# Reshaping a minibinder's interface with riboflavin kinase

The target was riboflavin kinase from *Staphylothermus marinus*.

Target sequence: MPIKLKGKIVSGLGVGAKYVQLYRGVFNKYLGIDPYPGTLNIDIGQDFFIYTKKLKAKIIPPPRKGLGCVLAYPGILMGIKIYVIKPCITNHGRNILEIISDKNLRKTLNLKDNDIVEIIIYDEEDYSYI

Starting minibinder: MRKFLDADIIVMMSDDDGHLYTLVWFQLEDGGTYIVPHKPEEETYELDLEALKAYIADPENYLFEPEEIEQVNAIVEKILQ

A model of the two together, with the target as the first chain:
């Protein structure tokens, strides 16, 4: 059952390009994409982790000692395949989702800060929760 | 030394292997967060507090400085009461 979330596009704490380039190898290995160097950040106005029991994530190991792991959730934004990432070391709150793609999402979709978007995050059926 | 204000324990499933992980999310005083994923030996939704505490306290996991362990354990104990 896919989960639909609305969020407002916001500026990140800094340009995500260097972060994505630092993790490019592990994103390629574990997600199978060559990511555009940058993140699209959205504020969903609520705690993302209320959904995590229903979501499967890839747990991406850090590319080297001293860096954090990354939780990655496959999804769709306006017909484009994306991954929602949650870095394990971050100054972002639990309401901020960072989105990566093999495309420059802002340019491809003509998105700007304060635009409202809806993302779909894939949800595998949970038959093991008790 | 980092100062930890609070923690939350979240159980989730990995999508490729179907393995369940326990996530411990820590709120730091400076506004940052720290997420520690732990893969329990058994695939279960039940929390094994002793295994989690051992994982947190093990210096070979490089999760915390030695002087941080007491405060982290106290926070983890509180959220399980």
């Amino acid at each position: 059952m896919p989960i639909k979330l609305k969020g407002k596009i916001v500026s990140g704490l800094g340009v995500g390009a260097k972060y994505v380039q630092l993790y490019r190898g592990v994103f390629n290995k574990y997600l199978g994409i060559d990511p555009y160097p940058g993140t699209l950040n959205i504020d969903i106005g609520q705690d993302f982790f209320i959904y995590t029991k229903k979501l499967k994530a890839k747990i991406i190991p850090p590319p080297r000692k001293g860096l954090g792991c990354v939780l990655a959730y496959p999804g769709i934004l306006m017909g484009i395949k994306i991954y929602v990432i949650k870095p394990c070391i971050t100054n972002h709150g639990r309401n901020i989702l960072e989105i990566i793609s093999d495309k420059n999402l802002r340019k491809t979709l003509n998105l700007k800060d304060n635009d409202i978007v809806e993302i779909i995050i894939y949800d595998e059926e949970d038959y093991s929760y008790i | 030394m980092r100062k930890f204000l609070d923690a939350d324990i979240i159980v989730m499933m990995s999508d490729d292997d179907g393995h369940l992980y326990t996530l411990v999310w820590f709120q730091l005083e400076d506004g940052g967060t720290y997420i520690v994923p732990h893969k329990p030996e058994e695939e279960t939704y039940e929390l094994d507090l002793e295994a989690l505490k051992a994982y947190i306290a093990d210096p070979e996991n490089y999760l915390f400085e030695p002087e941080e362990i007491e405060q982290v354990n106290a926070i983890v104990e509180k959220i399980l009461q």

All structures and binding effects described here were computed, and none has been tested by experiment.

## The binder's three contact strands

The first candidate made two changes on binder strand 1, M13R and S14A, and predicted binding stayed about the same. Met13 had rested against target Lys56, and both original residues had hydrogen-bonded to the backbone of target Ala57. The variant could not be placed reliably, so the roles of the replacements were unclear. The starting design was kept.

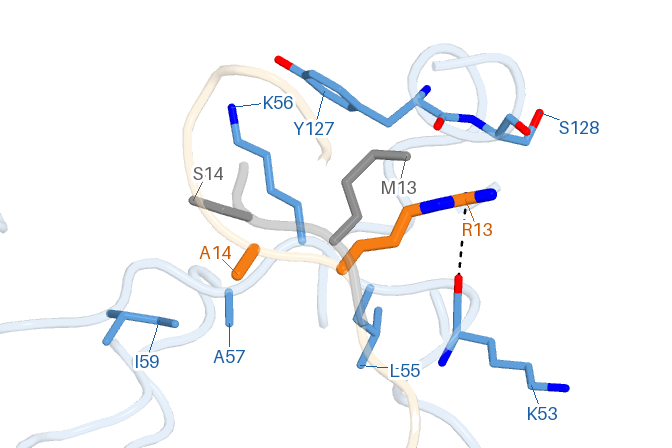
M13R and S14A near target Lys56, Ala57 and Ile59, with old side chains in gray, new ones in orange and target residues in blue. The close-ups each come from a single predicted structure, whose polar contacts are dashed; the text counts only contacts that most of the models share.

Combining S14A with Q27R and Y62E gave a far better predicted binder. Ala14 traded serine's hydrogen bond for a nonpolar contact with target Ile59. On strand 2, where Gln27 had lacked a steady partner, Arg27 formed a salt bridge with target Asp47 and lay against target Arg94 despite their like charges. In a binder loop, Glu62 gave up tyrosine's contact with target Lys65. The whole binder also shifted, so no single change could take the credit. This became the best design so far.

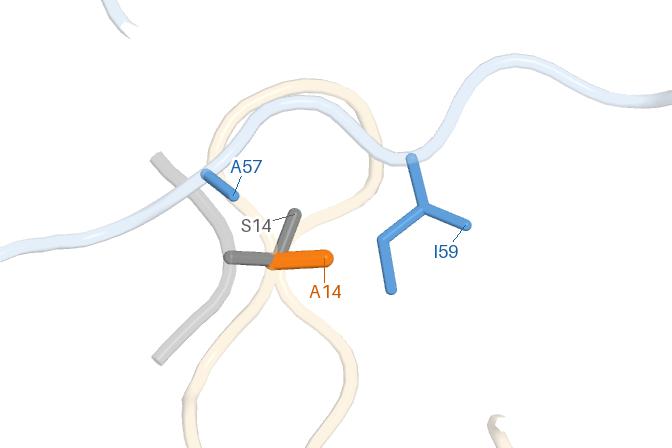
S14A beside target Ala57 and Ile59.

With M12W, D16I and W25H added, the modelled interface deteriorated sharply. On binder strand 2, Trp25 had nestled among target Phe48, Phe49, Thr52, Leu71, Lys86 and Arg94; the smaller histidine reached only Phe49 and Arg94. The binder moved, and position 12 left target Lys56, Ala57 and Ile59 for Thr52, Lys53 and Lys54. A new backbone hydrogen bond from loop residue Ile16 to target Ala57 apparently could not compensate.

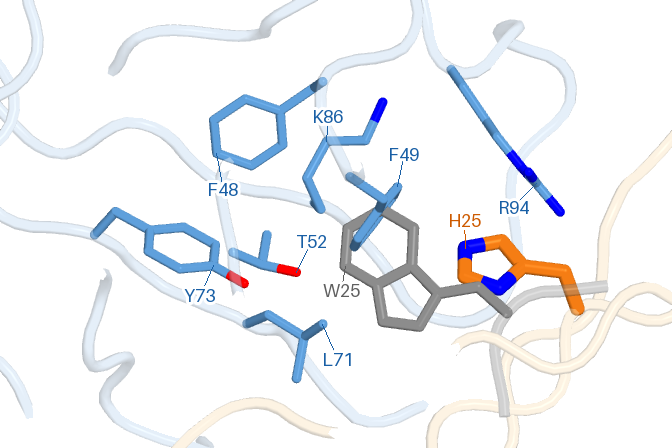
W25H among target Phe48, Phe49, Leu71 and Arg94.

The pair I10W and T33I produced a much poorer predicted binder. Ile10 had sat against the target helix carrying Phe49, Thr52 and Lys53, while Thr33 on strand 3 had hydrogen-bonded to the backbone of target Thr90 and His92. Extra bulk or the loss of threonine's hydroxyl may have mattered, but no dependable binding arrangement emerged to show which.

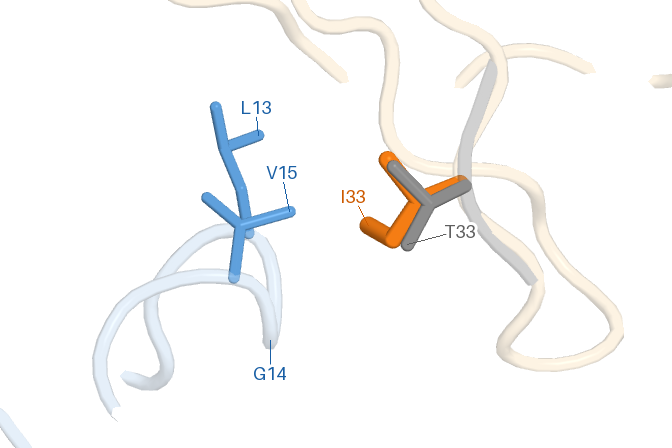
T33I with target Leu13, Gly14 and Val15, the old binder laid onto the new pose.

Next came I10H, D16I and I35W, and the modelled interface deteriorated severely. On binder strand 3, Ile35 had touched target Leu71 and Cys88 and paired with the backbone of Cys88. Tryptophan might have crowded that pairing, although the binder's placement was uncertain and the other changes could have contributed.

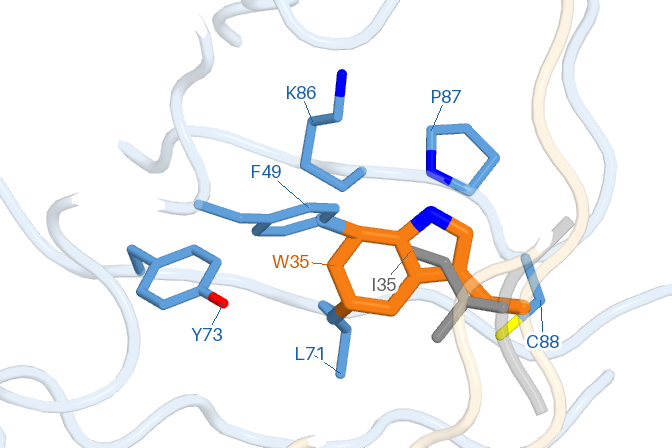
I35W near target Leu71, Lys86 and Cys88.

I10E with D30N improved the modelled interface. Glu10 kept isoleucine's contact with target Phe49, let go of Lys53 and formed a hydrogen bond to Thr52. Glutamate may suit this spot because it offers a short nonpolar stem with a polar tip. In a binder loop, Asn30 just grazed target Asn91, where aspartate had made no lasting contact. Both changes were carried forward.

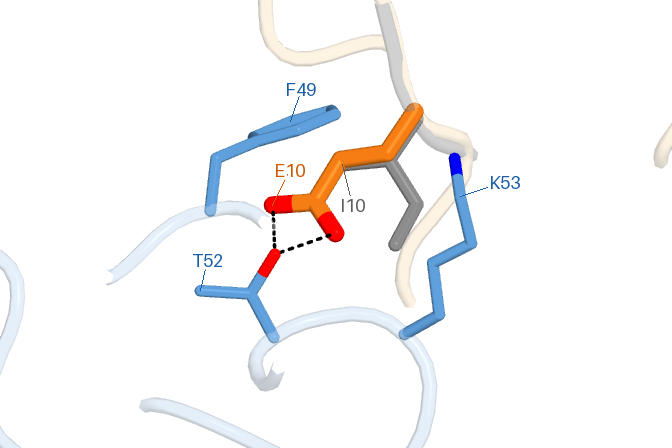
I10E against target Phe49, Thr52 and Lys53.

## Strand 2 and the binder's loops

A candidate carrying W25E, P37Y and E62Y was a far poorer predicted binder. It replaced the broad ring of Trp25 with a charged group and enlarged Pro37, which had met target Ile59 and Cys69 from strand 3. It also removed Glu62, which by now formed a salt bridge with target Lys65. Any of these could have hurt, and the complex was too uncertain to separate them.

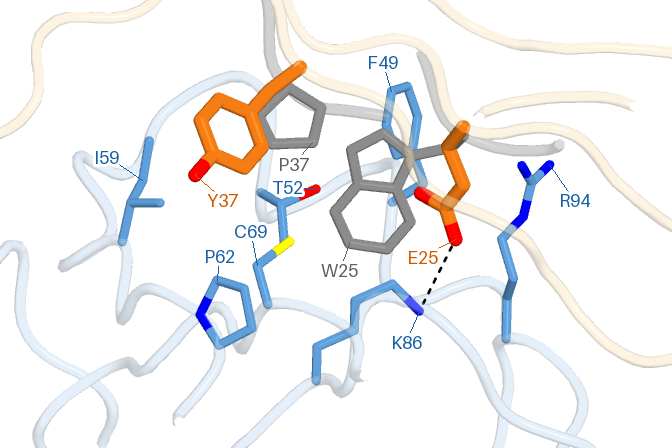
W25E and P37Y with target Phe49, Ile59, Cys69 and Arg94.

I9V and D16F left predicted binding essentially unchanged. On strand 1, either residue at position 9 only brushed target Phe49. Phe16 exchanged aspartate's contact with target Lys58 for one with the aromatic Tyr30, and binder Asp15 gained a salt bridge to target Lys56. The trade appeared even, and neither change was retained.

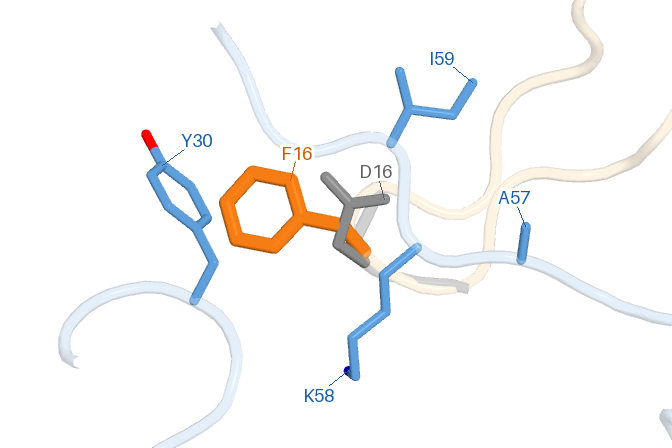
D16F near target Tyr30 and Lys58.

After M13D and W25V, the modelled interface deteriorated greatly, and the binder had no well-defined position. Met13 had by now only skimmed target Lys56, whereas Trp25 had spanned the surface from target Phe48 to Arg94. Valine is much too short to cover that area, making it the likelier cause.

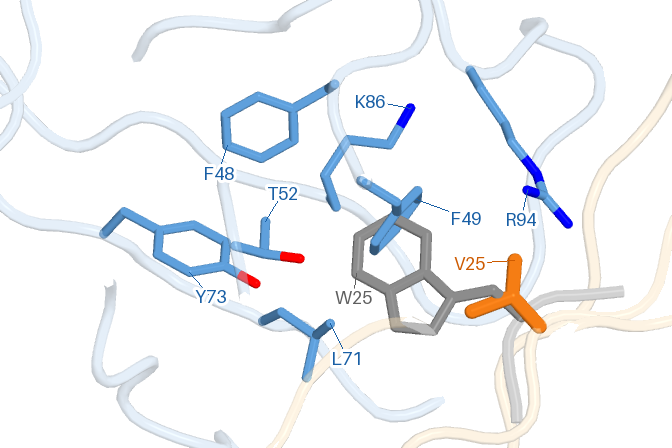
W25V facing target Phe48, Phe49, Thr52 and Leu71.

Pairing W25Y with E62Y yielded a much poorer predicted binder. Tyrosine kept an aromatic ring at binder position 25, but a smaller one with a polar tip, while Tyr62 lacked the charge to pair with target Lys65. Without a trustworthy model of the complex, the cost could not be divided between them.

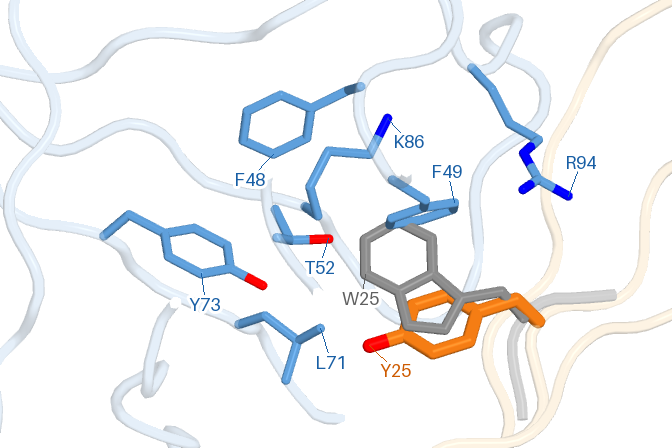
W25Y among target Phe49, Leu71, Lys86 and Arg94.

The modelled interface deteriorated with E10Y, M12K and D16W. Tyr10 stayed against target Phe49 but lost the hydrogen bond to Thr52. Lys12 left methionine's site on target Lys56, Ala57 and Ile59 for hydrogen bonds to the Lys53 and Leu55 backbone and a salt bridge with Asp126. Trp16 reached target Tyr30 and Pro61, but binder Asp15 lost its backbone pairing with target Ala57. The new contacts seemed to be worth less than those displaced.

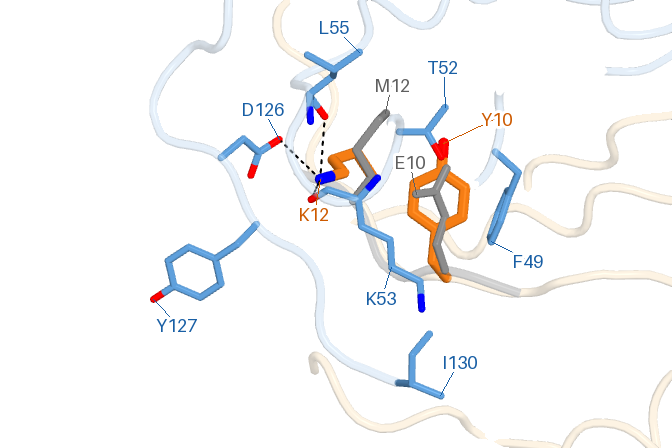
M12K and E10Y with target Phe49, Lys53, Leu55 and Asp126.

D15L, D16W and R27W together made a poorer predicted binder. Leu15 kept the backbone bond to target Ala57 and touched more surface, and Trp16 added contact with target Tyr30. However, the salt bridges from binder Asp15 to target Lys58 and from binder Arg27 to target Asp47 disappeared, as did strand 3's backbone pairing with target His92 and Gly93. Nonpolar bulk was probably a poor substitute for those polar links.

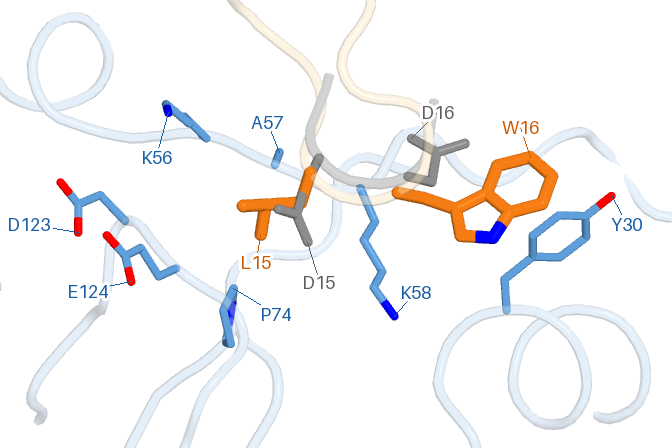
D15L and D16W beside target Tyr30, Lys56, Ala57 and Lys58.

When W25K was combined with G32S, the modelled interface deteriorated markedly. A flexible, charged lysine would be an unlikely match for the target Phe48, Phe49 and Leu71 surface that tryptophan had covered, especially beside positive Lys86 and Arg94. Binder Gly32 had made only glancing contact with target Thr90, Asn91 and His92. No reliable bound structure was available to check this reading.

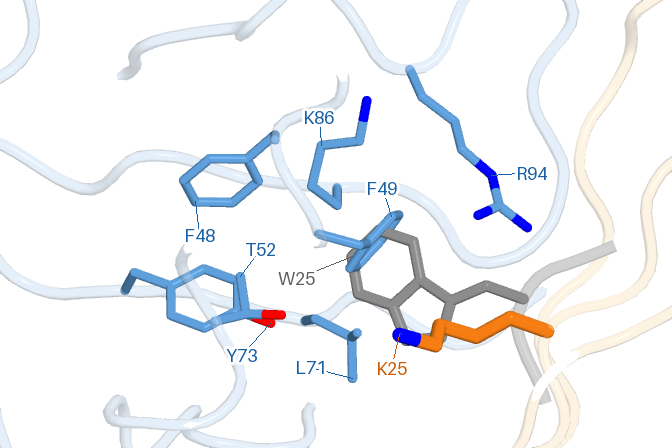
W25K near target Phe49, Leu71, Lys86 and Arg94.

## The edges of the binder's sheet

L23F, T33Q and E62I resulted in a far poorer predicted binder. On strand 2, Phe23 kept leucine's contact with target Leu71 and extended to Ile59, while binder Met12 lost its hold on target Lys56, Ala57 and Ile59, perhaps through crowding. Gln33 stayed paired with target Thr90 but lost threonine's hydrogen bonding to His92. Ile62 gave up the salt bridge to target Lys65.

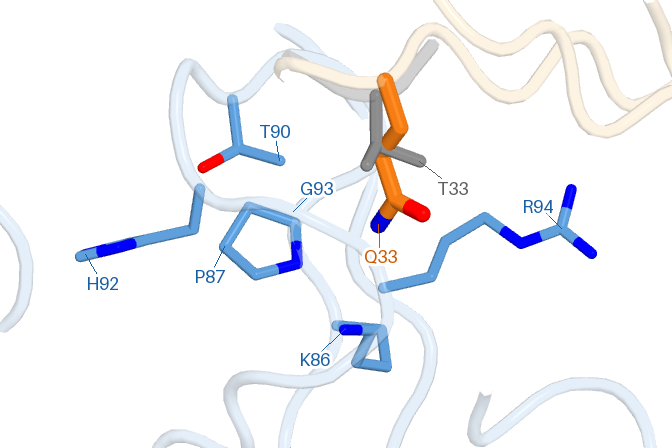
T33Q alongside target Thr90, His92 and Arg94.

With D15Y, D16M and G31W, the modelled interface deteriorated steeply. Both binder aspartates had lain against the positive target Lys58, and Gly31 on strand 3 had paired with the backbone of target Gly93. Removing the charges or replacing flexible glycine with a large ring may have been responsible, though the new arrangement was too doubtful to interpret.

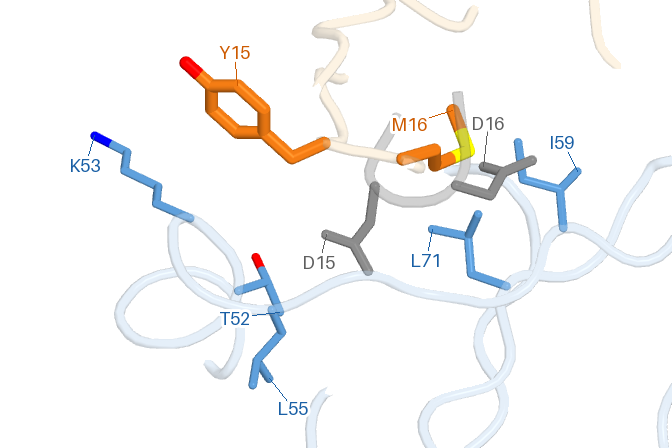
D15Y and D16M with target Lys53, Leu55 and Ile59, the old binder laid onto the new pose.

The candidate with E10Y and Y34Q was a much poorer predicted binder. Tyr10 contacted and hydrogen-bonded to target Thr52 and Lys53. On strand 3, Gln34 swapped the ring's contact with target Ile89 for a hydrogen bond to the Cys88 backbone. Elsewhere, binder Met12 and Ala14 came away from target Ile59, and binder Arg27 lost its salt bridge. Those losses presumably outweighed the added hydrogen bonds.

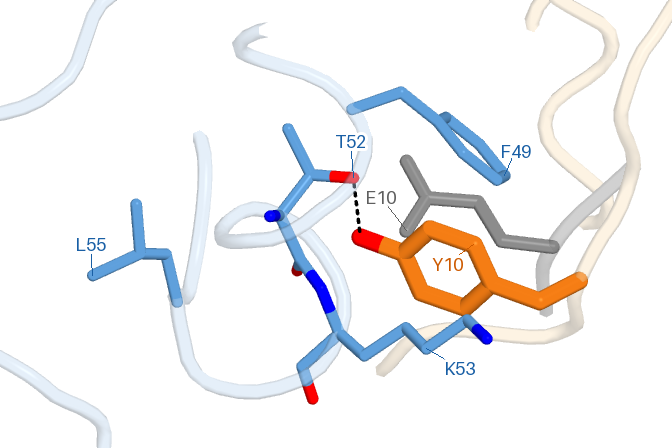
E10Y against target Phe49, Thr52 and Lys53.

M13R, D16N and P37V gave a better predicted binder. Asn16 stayed against target Lys58 and added a hydrogen bond to the backbone of Ile59, plausibly because its amide can donate a hydrogen bond where aspartate cannot. Arg13 only grazed target Lys56, as methionine had, and Val37 kept proline's contacts with target Ile59 and Cys69. The new bond was the clearest difference, but it was not tested alone. All three changes joined the best design so far.

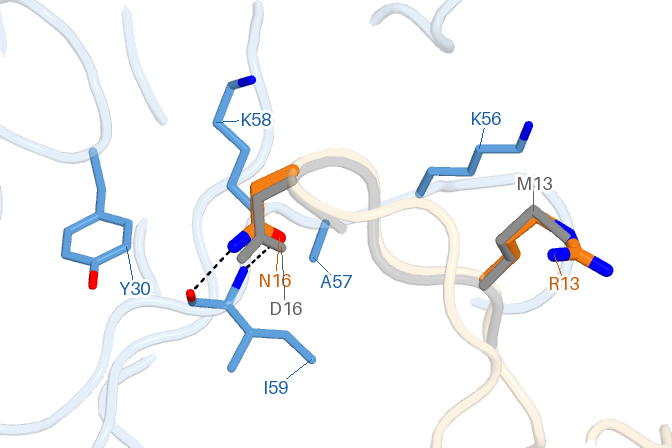
D16N and M13R near target Lys56, Lys58 and Ile59.

On adding D8Y, Y21F and G31H, the modelled interface deteriorated heavily. On strand 1, Tyr8 touched target Phe49 and Arg94 but could not reproduce aspartate's salt bridge with Arg94. Binder Arg27 also lost its links to target Asp47 and Arg94. Phe21 on strand 2 still met target Ile59, and His31 still paired with target Gly93. This suggested a disturbed charge network, which a new salt bridge from binder Asp6 to target Arg94 did not rescue.

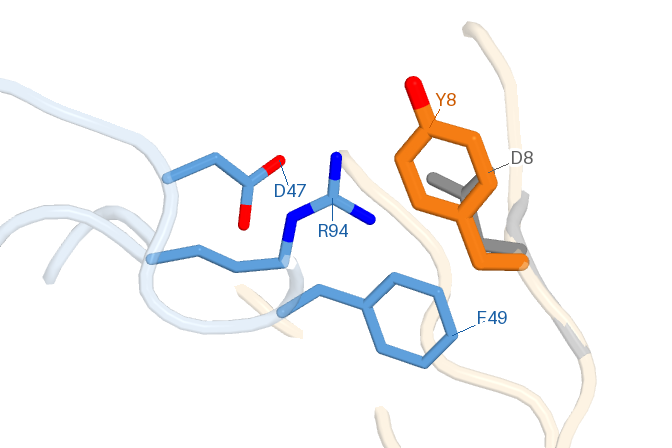
D8Y beside target Asp47, Phe49 and Arg94.

## What this target wants from a binder

The best design overall carried I10E, M13R, S14A, D16N, Q27R, D30N, P37V and Y62E. It was a far better predicted binder than the start, with a confidently modelled interface.

Final sequence: MRKFLDADIEVMRADNDGHLYTLVWFRLENGGTYIVVHKPEEETYELDLEALKAYIADPENELFEPEEIEQVNAIVEKILQ

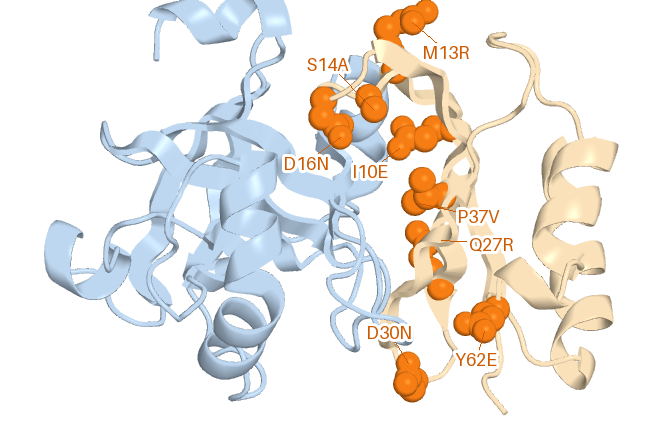
The whole final complex, with the target in pale blue, the binder in pale orange and side chains that differ from the start as orange spheres.

The predictions favored tryptophan at binder position 25, covering target Phe48, Phe49, Thr52, Leu71, Lys86 and Arg94. Every candidate that replaced it fared far worse, although each also carried other changes. Around it, they favored modest nonpolar side chains: binder Met12, Ala14 and Val37 against target Ile59, and binder Leu23 and Ile35 against target Leu71. The rings of binder Tyr21 and Tyr34 covered target Ile59 and Ile89, respectively.

At the edges, the preferred models used backbone hydrogen bonds, joining binder Gly31, Thr33 and Ile35 to the target loop from Cys88 to Gly93, and binder Asp15 to target Ala57. Polar side chains had specific partners, with binder Glu10 bonding to target Thr52 and binder Asn16 to the target Ile59 backbone. Acidic binder residues at positions 8, 15 and 62 met target Arg94, Lys58 and Lys65, while binder Arg27 met target Asp47.

The predictions disfavored combinations that shrank binder Trp25, put bulky residues along strand 3 or traded salt bridges for nonpolar surface. Larger side chains often found new contacts, but the better predicted binders preserved the central packing and most of the polar links around it.